# Mutating a nanobody against a response regulator domain-containing protein from Melioribacter

Target, response regulator domain-containing protein from Melioribacter: MSYILLIDEDLNFRGLLKKFIEKKFMTKVVEVNSEKEALDKIDRRKPRMVFINTDADFGSGLDFLETLKSFEVPVIALTANNEREYIEKLISYRIEGCLLKTDVLSQLAERLERIFHRYEHLYV

Starting nanobody, numbered sequentially from its first residue rather than by an antibody scheme: QVQLQESGGGLVQAGGSLRLSCAASGSVAGIDFAGWYRQAPGKQREFVAISLKSRIRYAGSVKGRFTISRDNAKNTVYLQMNSLEPEDTAVYYCNVLISNRFYWGQGTQVTVSA

This is the structural model for those sequences.
């Protein structure tokens, strides 16, 4: 059974995102709080996609992006930091998208729809 | 506090072999992730091989030629590199996750001559 891995300490945003993804896209979301927990899940079963909070206070988040790239899974960054230079740095890791945690729900829903549509075609 | 010591690099002719070692010392409770990455001049660093507890992955350019392994008693990670090609010339870096922190080695030069 495929699943989506969600790495974020923010229980409120994490719960909102999980609920939306599971209802809209019928895909199980597994939540973790740390890179070690994430690696343990990936070791058991490769996720279909990873959502990861990359804010500076999340520890080694940017180093972990390089690690995630080596598993060849789509990675979507979650961040409250909308500074241009920070977003540009995230993009340099060749991630598949970025969600701003401060966006209103309708904008988040729209961005998620585009992300999932892009990757649903890989199951043809 | 964890410290990494890399060794085993050097100059080798094409077709040859090298074995890189990365020994972790200090407060090592276990290695949750081990990886080897490399950076050639003018290029971005790229993964070469990674090892989780039960999964191992290789970059396409090295699979079949390189083997990552561990010695848990010595807290050491290895990269056996066979059938080396000039395109394998790079600085190789060990990367490990120990106690929720990533550690990088200082890098060891591998040079493969034609």
């Amino acid at each position: 059974m495929s699943y989506i891995l969600l790495i974020d300490e923010d229980l409120n945003f994490r719960g909102l995102l999980k609920k939306f993804i599971e209802k809209k896209f019928m895909t199980k979301v597994v939540e973790v709080n740390s890179e070690k927990e994430a690696l343990d899940k990936i070791d058991r079963r490769k996720p279909r996609m990873v959502f990861i909070n990359t804010d500076a206070d999340f520890g080694s988040g940017l180093d972990f992006l390089e690690t995630l790239k080596s598993f060849e899974v789509p990675v979507i960054a979650l961040t409250a930091n909308n500074e241009r230079e920070y977003i540009e740095k995230l993009i340099s890791y060749r991630i598949e998208g970025c969600l701003l945690k401060t966006d209103v729900l309708s904008q988040l829903a729209e961005r998620l729809e585009r992300i999932f549509h892009r990757y649903e075609h890989l199951y043809v | 506090q964890v410290q990494l010591q890399e060794s085993g690099g050097g100059l080798v002719q094409a077709g040859g072999s090298l074995r890189l070692s990365c020994a972790a010392s200090g407060s090592v409770a276990g290695i949750d992730f081990a990886g080897w990455y490399r950076q050639a001049p003018g290029k971005q660093r790229e993964f070469v091989a990674i090892s989780l507890k039960s999964r191992i992955r290789y970059a396409g350019s090295v699979k079949g030629r390189f083997t990552i392994s561990r010695d848990n008693a010595k807290n050491t990670v290895y990269l056996q590199m066979n059938s080396l090609e000039p395109e394998d010339t790079a600085v190789y870096y060990c990367n490990v996750l120990i106690s929720n922190r990533f550690y990088w080695g200082q890098g060891t030069q591998v040079t493969v001559s034609a």

Both the structures and the binding effects described here were computed by a structure prediction model; none of them was measured in a laboratory.

## K to R at position 53

K to R at position 53: predicted binding deteriorated versus the parent sequence, which stayed as it was. This CDR2 residue had only a marginal contact with the target's D43, and the R had no reliably modelled position. Both side chains are positively charged, so charge doesn't account for the drop, and the contacts don't explain it either.

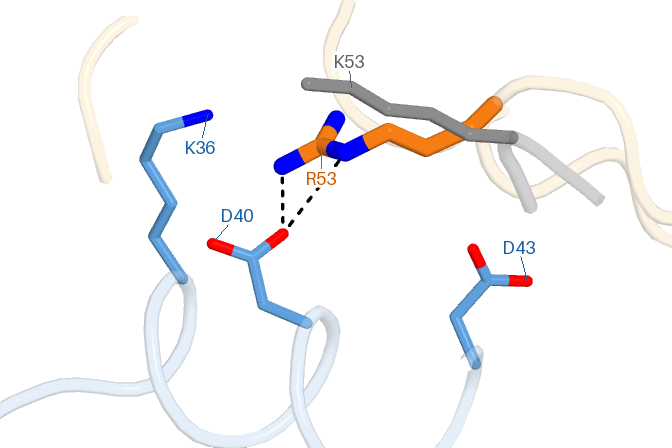
Close-up of K to R at position 53, with the old side chain in gray, the new one in orange and the target's K36, D40 and D43 in blue. The close-ups each come from a single predicted structure, whose polar contacts are dashed; some don't hold up in repeat predictions, and the text doesn't count them.

## S to R at position 54, with R to L at position 55

What was modelled in this mutant was S to R at position 54 plus R to L at position 55, and the pair appeared to enhance binding to the target. Both mutations were carried forward. In CDR2, S54 had hydrogen-bonded to the target's D43 through both its backbone and its side chain. R54 kept the backbone bond and added a salt bridge with D43, though it also sat near the target's positive R44. R55 had hydrogen-bonded to the backbone of the target's I42 and D43; L55 kept only its own backbone bond to D43 and rested against the target's F71 instead. A likely reason is that a positive charge now faced D43 and a greasy side chain faced F71, but the two mutations can't be separated.

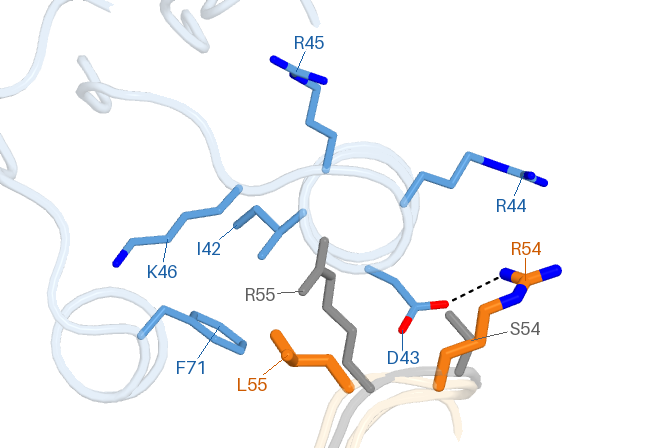
Close-up of S to R at position 54 and R to L at position 55, with the target's I42, D43, R44, R45, K46 and F71.

## I to T at position 50, with L to F at position 52

I to T at position 50 and L to F at position 52 together rendered the binder less potent, by prediction, at binding the target. The parent sequence stood. I50 and L52, both in CDR2, had each touched the target's F71, and both replacements lost it. T50 gained a hydrogen bond to the target's S70, while F52 kept L39 and D43 and added D40. The neighboring K53 also formed a salt bridge with D40. The lost nonpolar contact with F71 probably outweighed these polar gains, though neither mutation can be blamed alone.

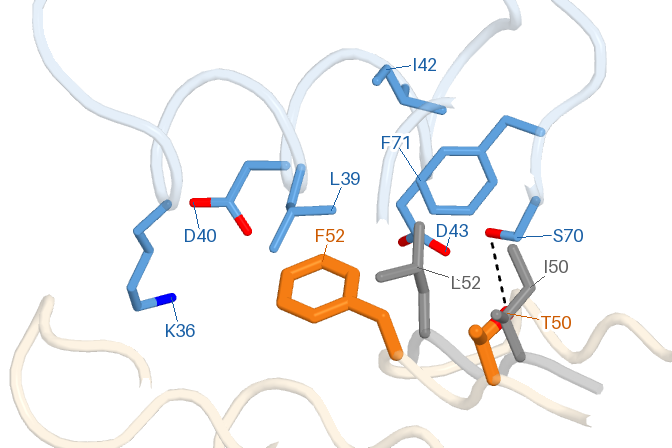
Close-up of I to T at position 50 and L to F at position 52, with the target's K36, L39, D40, I42, D43, S70 and F71.

## L to W at position 52

L to W at position 52 was tried next. Predicted affinity for the target: much worse, so the parent sequence was kept. L52 had packed against the target's L39, D43 and F71, whereas W52 had no position the model was sure of. The likely problem is size, with W too bulky for the space L had filled.

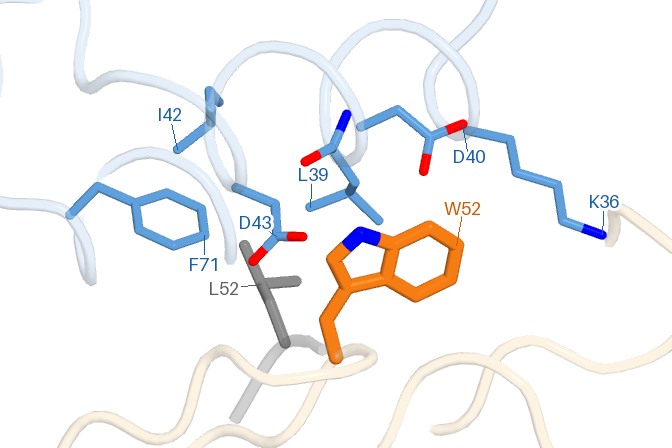
Close-up of L to W at position 52, with the target's K36, L39, D40, I42, D43 and F71.

## N to D at position 100, with F to E at position 102

With N to D at position 100 and F to E at position 102, the binder was expected to bind far less tightly, and neither mutation was kept. Both residues are in CDR3. N100 had made only slight contact with the target's E35, K36 and F58, while F102 had packed against E35, S60, F64 and T67. Neither acid was placed with confidence. Both put negative charge near the target's own negative E35, which may have hurt, but the pair doesn't show which mutation did more harm.

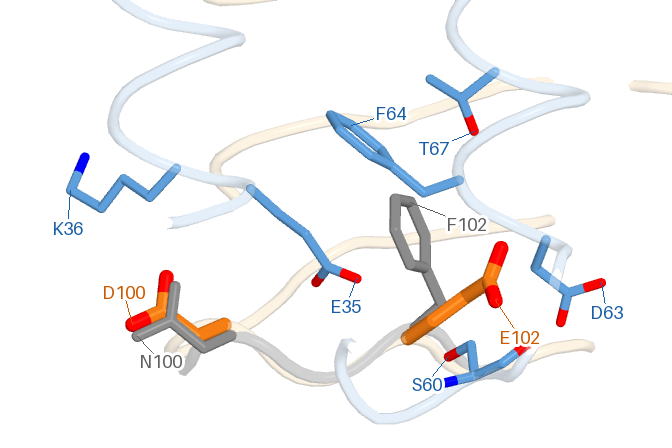
Close-up of N to D at position 100 and F to E at position 102, laid onto the earlier design's pose, with the target's E35, K36, S60, D63, F64 and T67.

## L to N at position 52

L to N at position 52: predicted binding deteriorated sharply versus the parent sequence, which remained in place. N52 still touched the target's L39 and hydrogen-bonded to its backbone, but the L side chain's contacts with D43 and F71 were gone. K53 picked up a salt bridge with the target's D40, evidently not enough to compensate. The inference is that a small polar side chain can't replace the greasy contact made here by L.

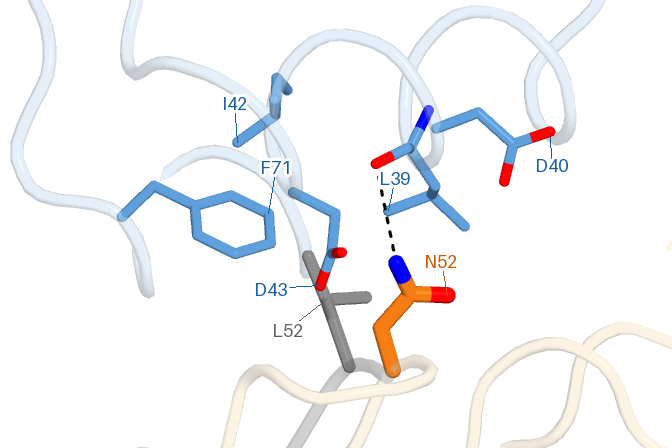
Close-up of L to N at position 52, with the target's L39, D40, I42, D43 and F71.

## R to Y at position 57, with F to M at position 102

What was modelled here was R to Y at position 57 with F to M at position 102, and the pair appeared to impair binding to the target. The parent sequence was retained. In CDR2, R57 had formed a salt bridge with the target's E72 and a hydrogen bond to the backbone of S70, despite sitting near the positive K46. Y57 kept only the packing on F71. In CDR3, M102 held on to the target's S60 and F64 but lost E35 and T67. The lost polar contacts at 57 and the lost aromatic ring at 102 could each have contributed.

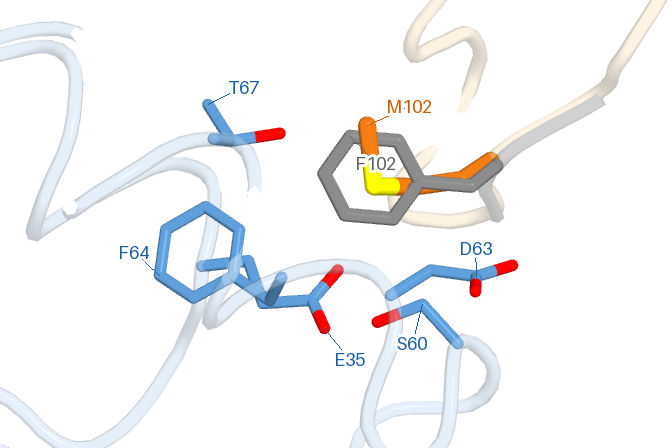
Close-up of F to M at position 102, with the target's E35, S60, D63, F64 and T67.

## N to S at position 100

N to S at position 100 rendered the binder neither more nor less potent, by prediction, at binding the target. It was not carried forward. N100 had touched the target's E35, K36 and F58 only lightly, and S100 made no lasting contact at all. With so little contact to lose, a neutral result makes sense.

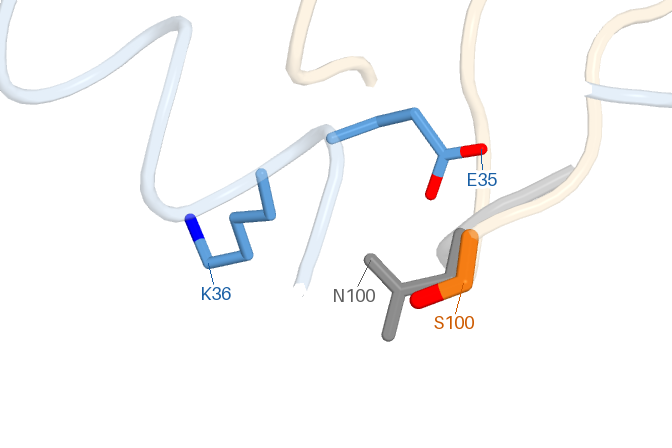
Close-up of N to S at position 100, with the target's E35 and K36.

## F to W at position 33, with N to E at position 100

This mutant combined F to W at position 33 with N to E at position 100. Predicted affinity for the target: worse, and the parent sequence went on unchanged. F33, in CDR1, had packed against the target's L39 and T67; W33 kept L39 but exchanged T67 for D40. E100 settled against the target's K36, while the binder's D32 lost its salt bridge with that same lysine. One acid seems to have replaced another at K36, with no clear net gain, and the two mutations can't be told apart.

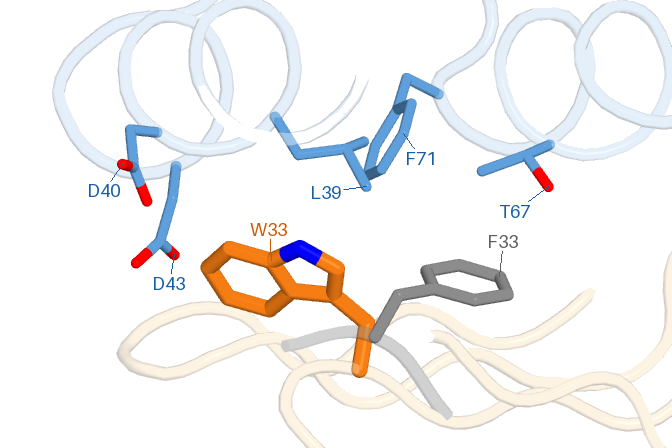
Close-up of F to W at position 33, with the target's L39, D40, D43, T67 and F71.

## L to I at position 97

With L to I at position 97, the binder was expected to bind more tightly, and the mutation joined the parent sequence. In CDR3, L97 had rested on the target's charged E35. I97 packed against L39, F64 and T67 instead, a better match for a greasy side chain. Nearby, F33 gained contact with the target's F71 and L52 with I42.

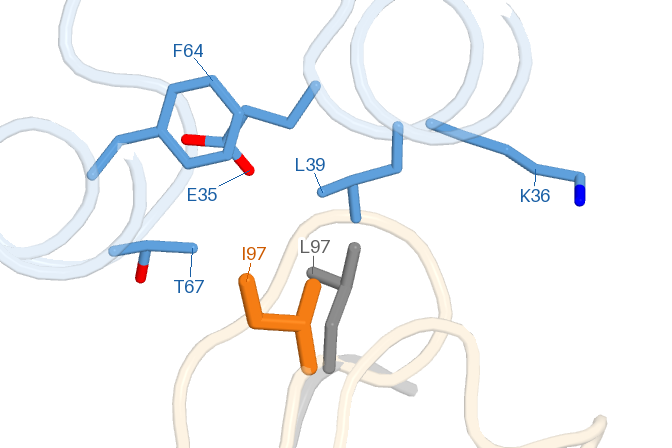
Close-up of L to I at position 97, with the target's E35, K36, L39, F64 and T67.

## F to N at position 33, with I to T at position 50

F to N at position 33 with I to T at position 50: predicted binding deteriorated heavily versus the parent sequence, which was left alone. N33 kept the target's L39 but lost T67 and F71, while T50 still touched S70 and F71. The contacts therefore point toward the loss of the aromatic ring at 33, but the pair doesn't prove it.

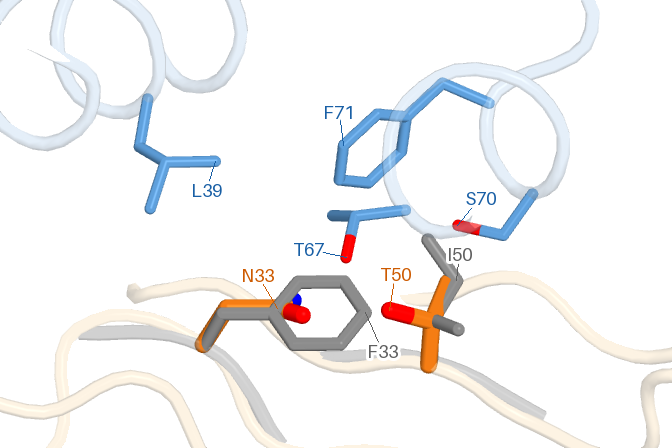
Close-up of F to N at position 33 and I to T at position 50, with the target's L39, T67, S70 and F71.

## F to L at position 33

What was modelled in this mutant was F to L at position 33 alone, and it appeared to impair binding to the target. The parent sequence kept its F. L33 still met the target's L39 but, like N33, lost T67 and F71. Since L is greasy too, the drop suggests that the size or aromatic character of F matters here.

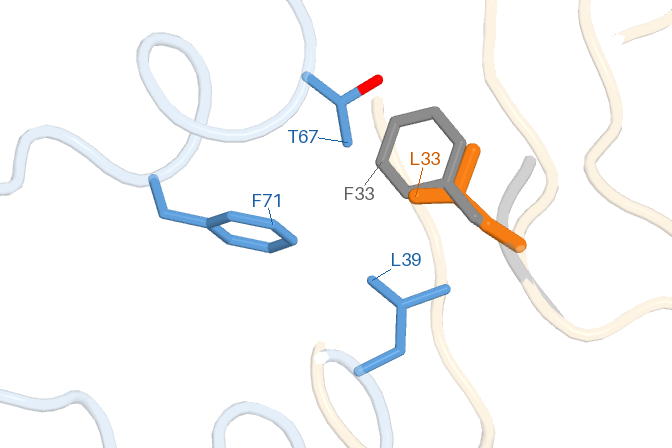
Close-up of F to L at position 33, with the target's L39, T67 and F71.

## L to Y at position 52

L to Y at position 52 rendered the binder less potent, by prediction, at binding the target, so L stayed. Y52 kept the target's L39 and gained packing and a hydrogen bond with D40, but gave up I42, D43 and F71. Elsewhere, the binder's R45 lost its salt bridge with the target's E66. The new polar contact probably didn't repay the lost nonpolar ones.

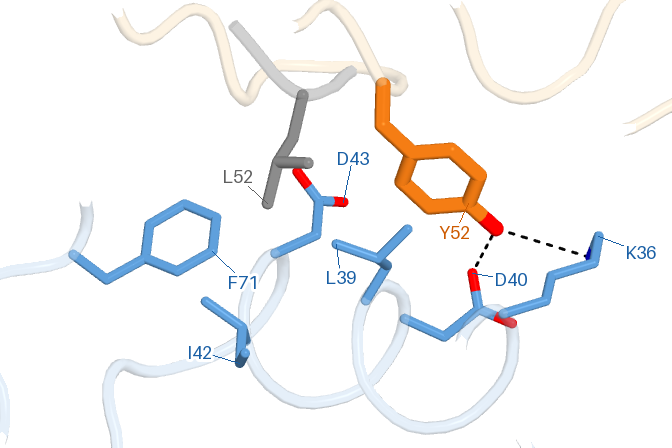
Close-up of L to Y at position 52, with the target's K36, L39, D40, I42, D43 and F71.

## I to Q at position 50, with L to Y at position 52

I to Q at position 50 was combined with L to Y at position 52. Predicted affinity for the target: much worse, and neither mutation was kept. I50 had packed against the target's S70 and F71, but neither new side chain had a dependable modelled position. Y52 alone had cost less, so polar Q50 probably added to the damage.

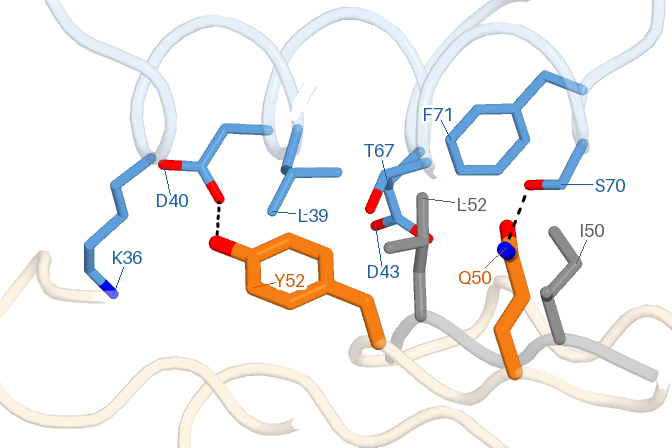
Close-up of I to Q at position 50 and L to Y at position 52, with the target's K36, L39, D40, D43, T67, S70 and F71.

## R to N at position 57

With R to N at position 57, the binder was expected to bind more tightly, and N was carried forward. R57 had made a salt bridge with the target's E72 while sitting near the positive K46. N57 hydrogen-bonded to E72 and to the backbone of S70. The gain plausibly came from removing the clash of like charges while keeping a polar link to E72, which Y57 had not done.

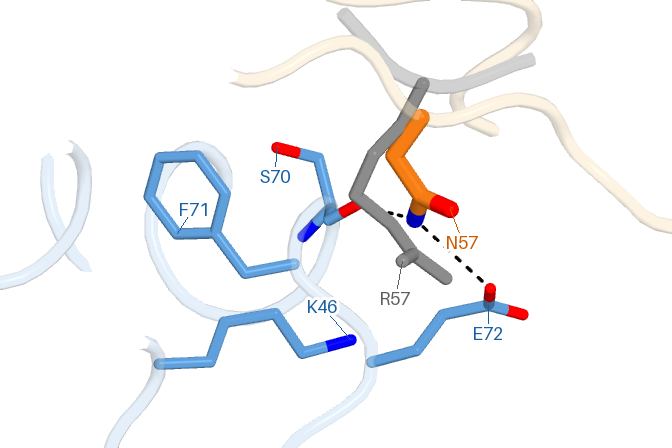
Close-up of R to N at position 57, with the target's K46, S70, F71 and E72.

## I to L at position 97

I to L at position 97: predicted binding deteriorated versus the parent sequence, which kept its I. L97 lost the packing on the target's F64 and T67 and only grazed E35 and L39. Both side chains are equally greasy, so their different shape is the likelier cause.

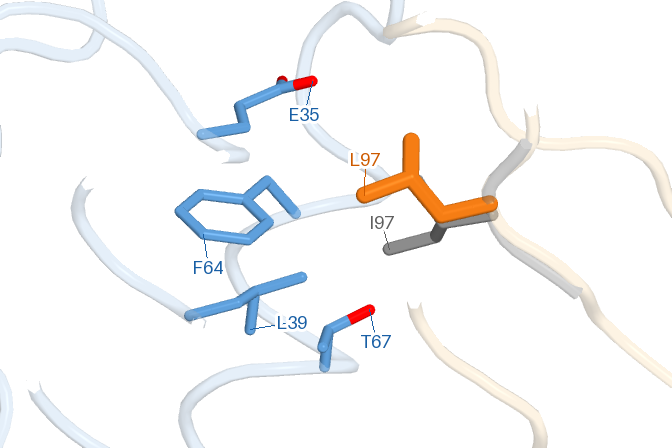
Close-up of I to L at position 97, with the target's E35, L39, F64 and T67.

## The best design

The best predicted binder was the R to N mutant at position 57, which also carried R54, L55 and I97. It was expected to bind far more tightly than the starting nanobody.

Final nanobody: QVQLQESGGGLVQAGGSLRLSCAASGSVAGIDFAGWYRQAPGKQREFVAISLKRLINYAGSVKGRFTISRDNAKNTVYLQMNSLEPEDTAVYYCNVIISNRFYWGQGTQVTVSA

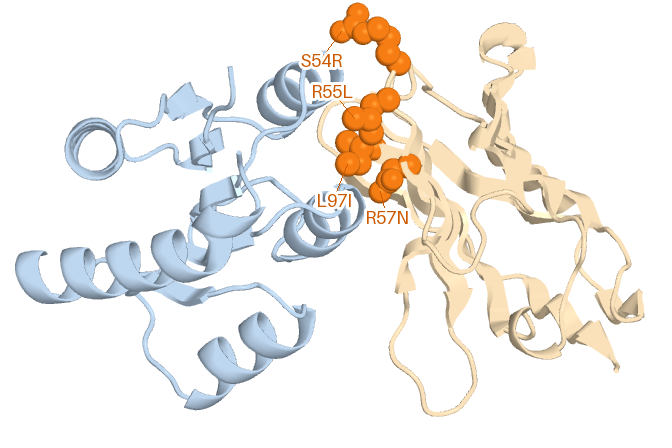
The whole final complex, with the target in pale blue, the binder in pale orange and the side chains that differ from the start as orange spheres.

## What this target wants from a binder

The predictions favor a greasy center ringed by well-placed polar contacts. Position 52 wants L, which reaches the target's L39, I42, D43 and F71: W, N and Y each lost ground alone, and F did so alongside T50. Position 33 wants F against L39, T67 and F71, since L alone was worse and W and N fell short in pairs. Position 97 wants I, facing F64 and T67; L was worse in direct comparison.

I50 and F102 look worth keeping for their nonpolar contacts, though their replacements were only tested in pairs. The same doubt applies to the gain from R54, which pairs with the target's D43, and L55, which rests on F71. At position 57, a neutral side chain that can hydrogen-bond to E72 is favored over a positive one near K46. K53 is best left alone, for reasons the contacts don't show.

Position 100 tolerated S, but acids there appeared only in losing pairs, so avoiding them near the target's E35 is a caution rather than a rule. The main things to avoid are polar or oversized side chains at position 52 and any swap that gives up contact with F71 for a lone new polar bond.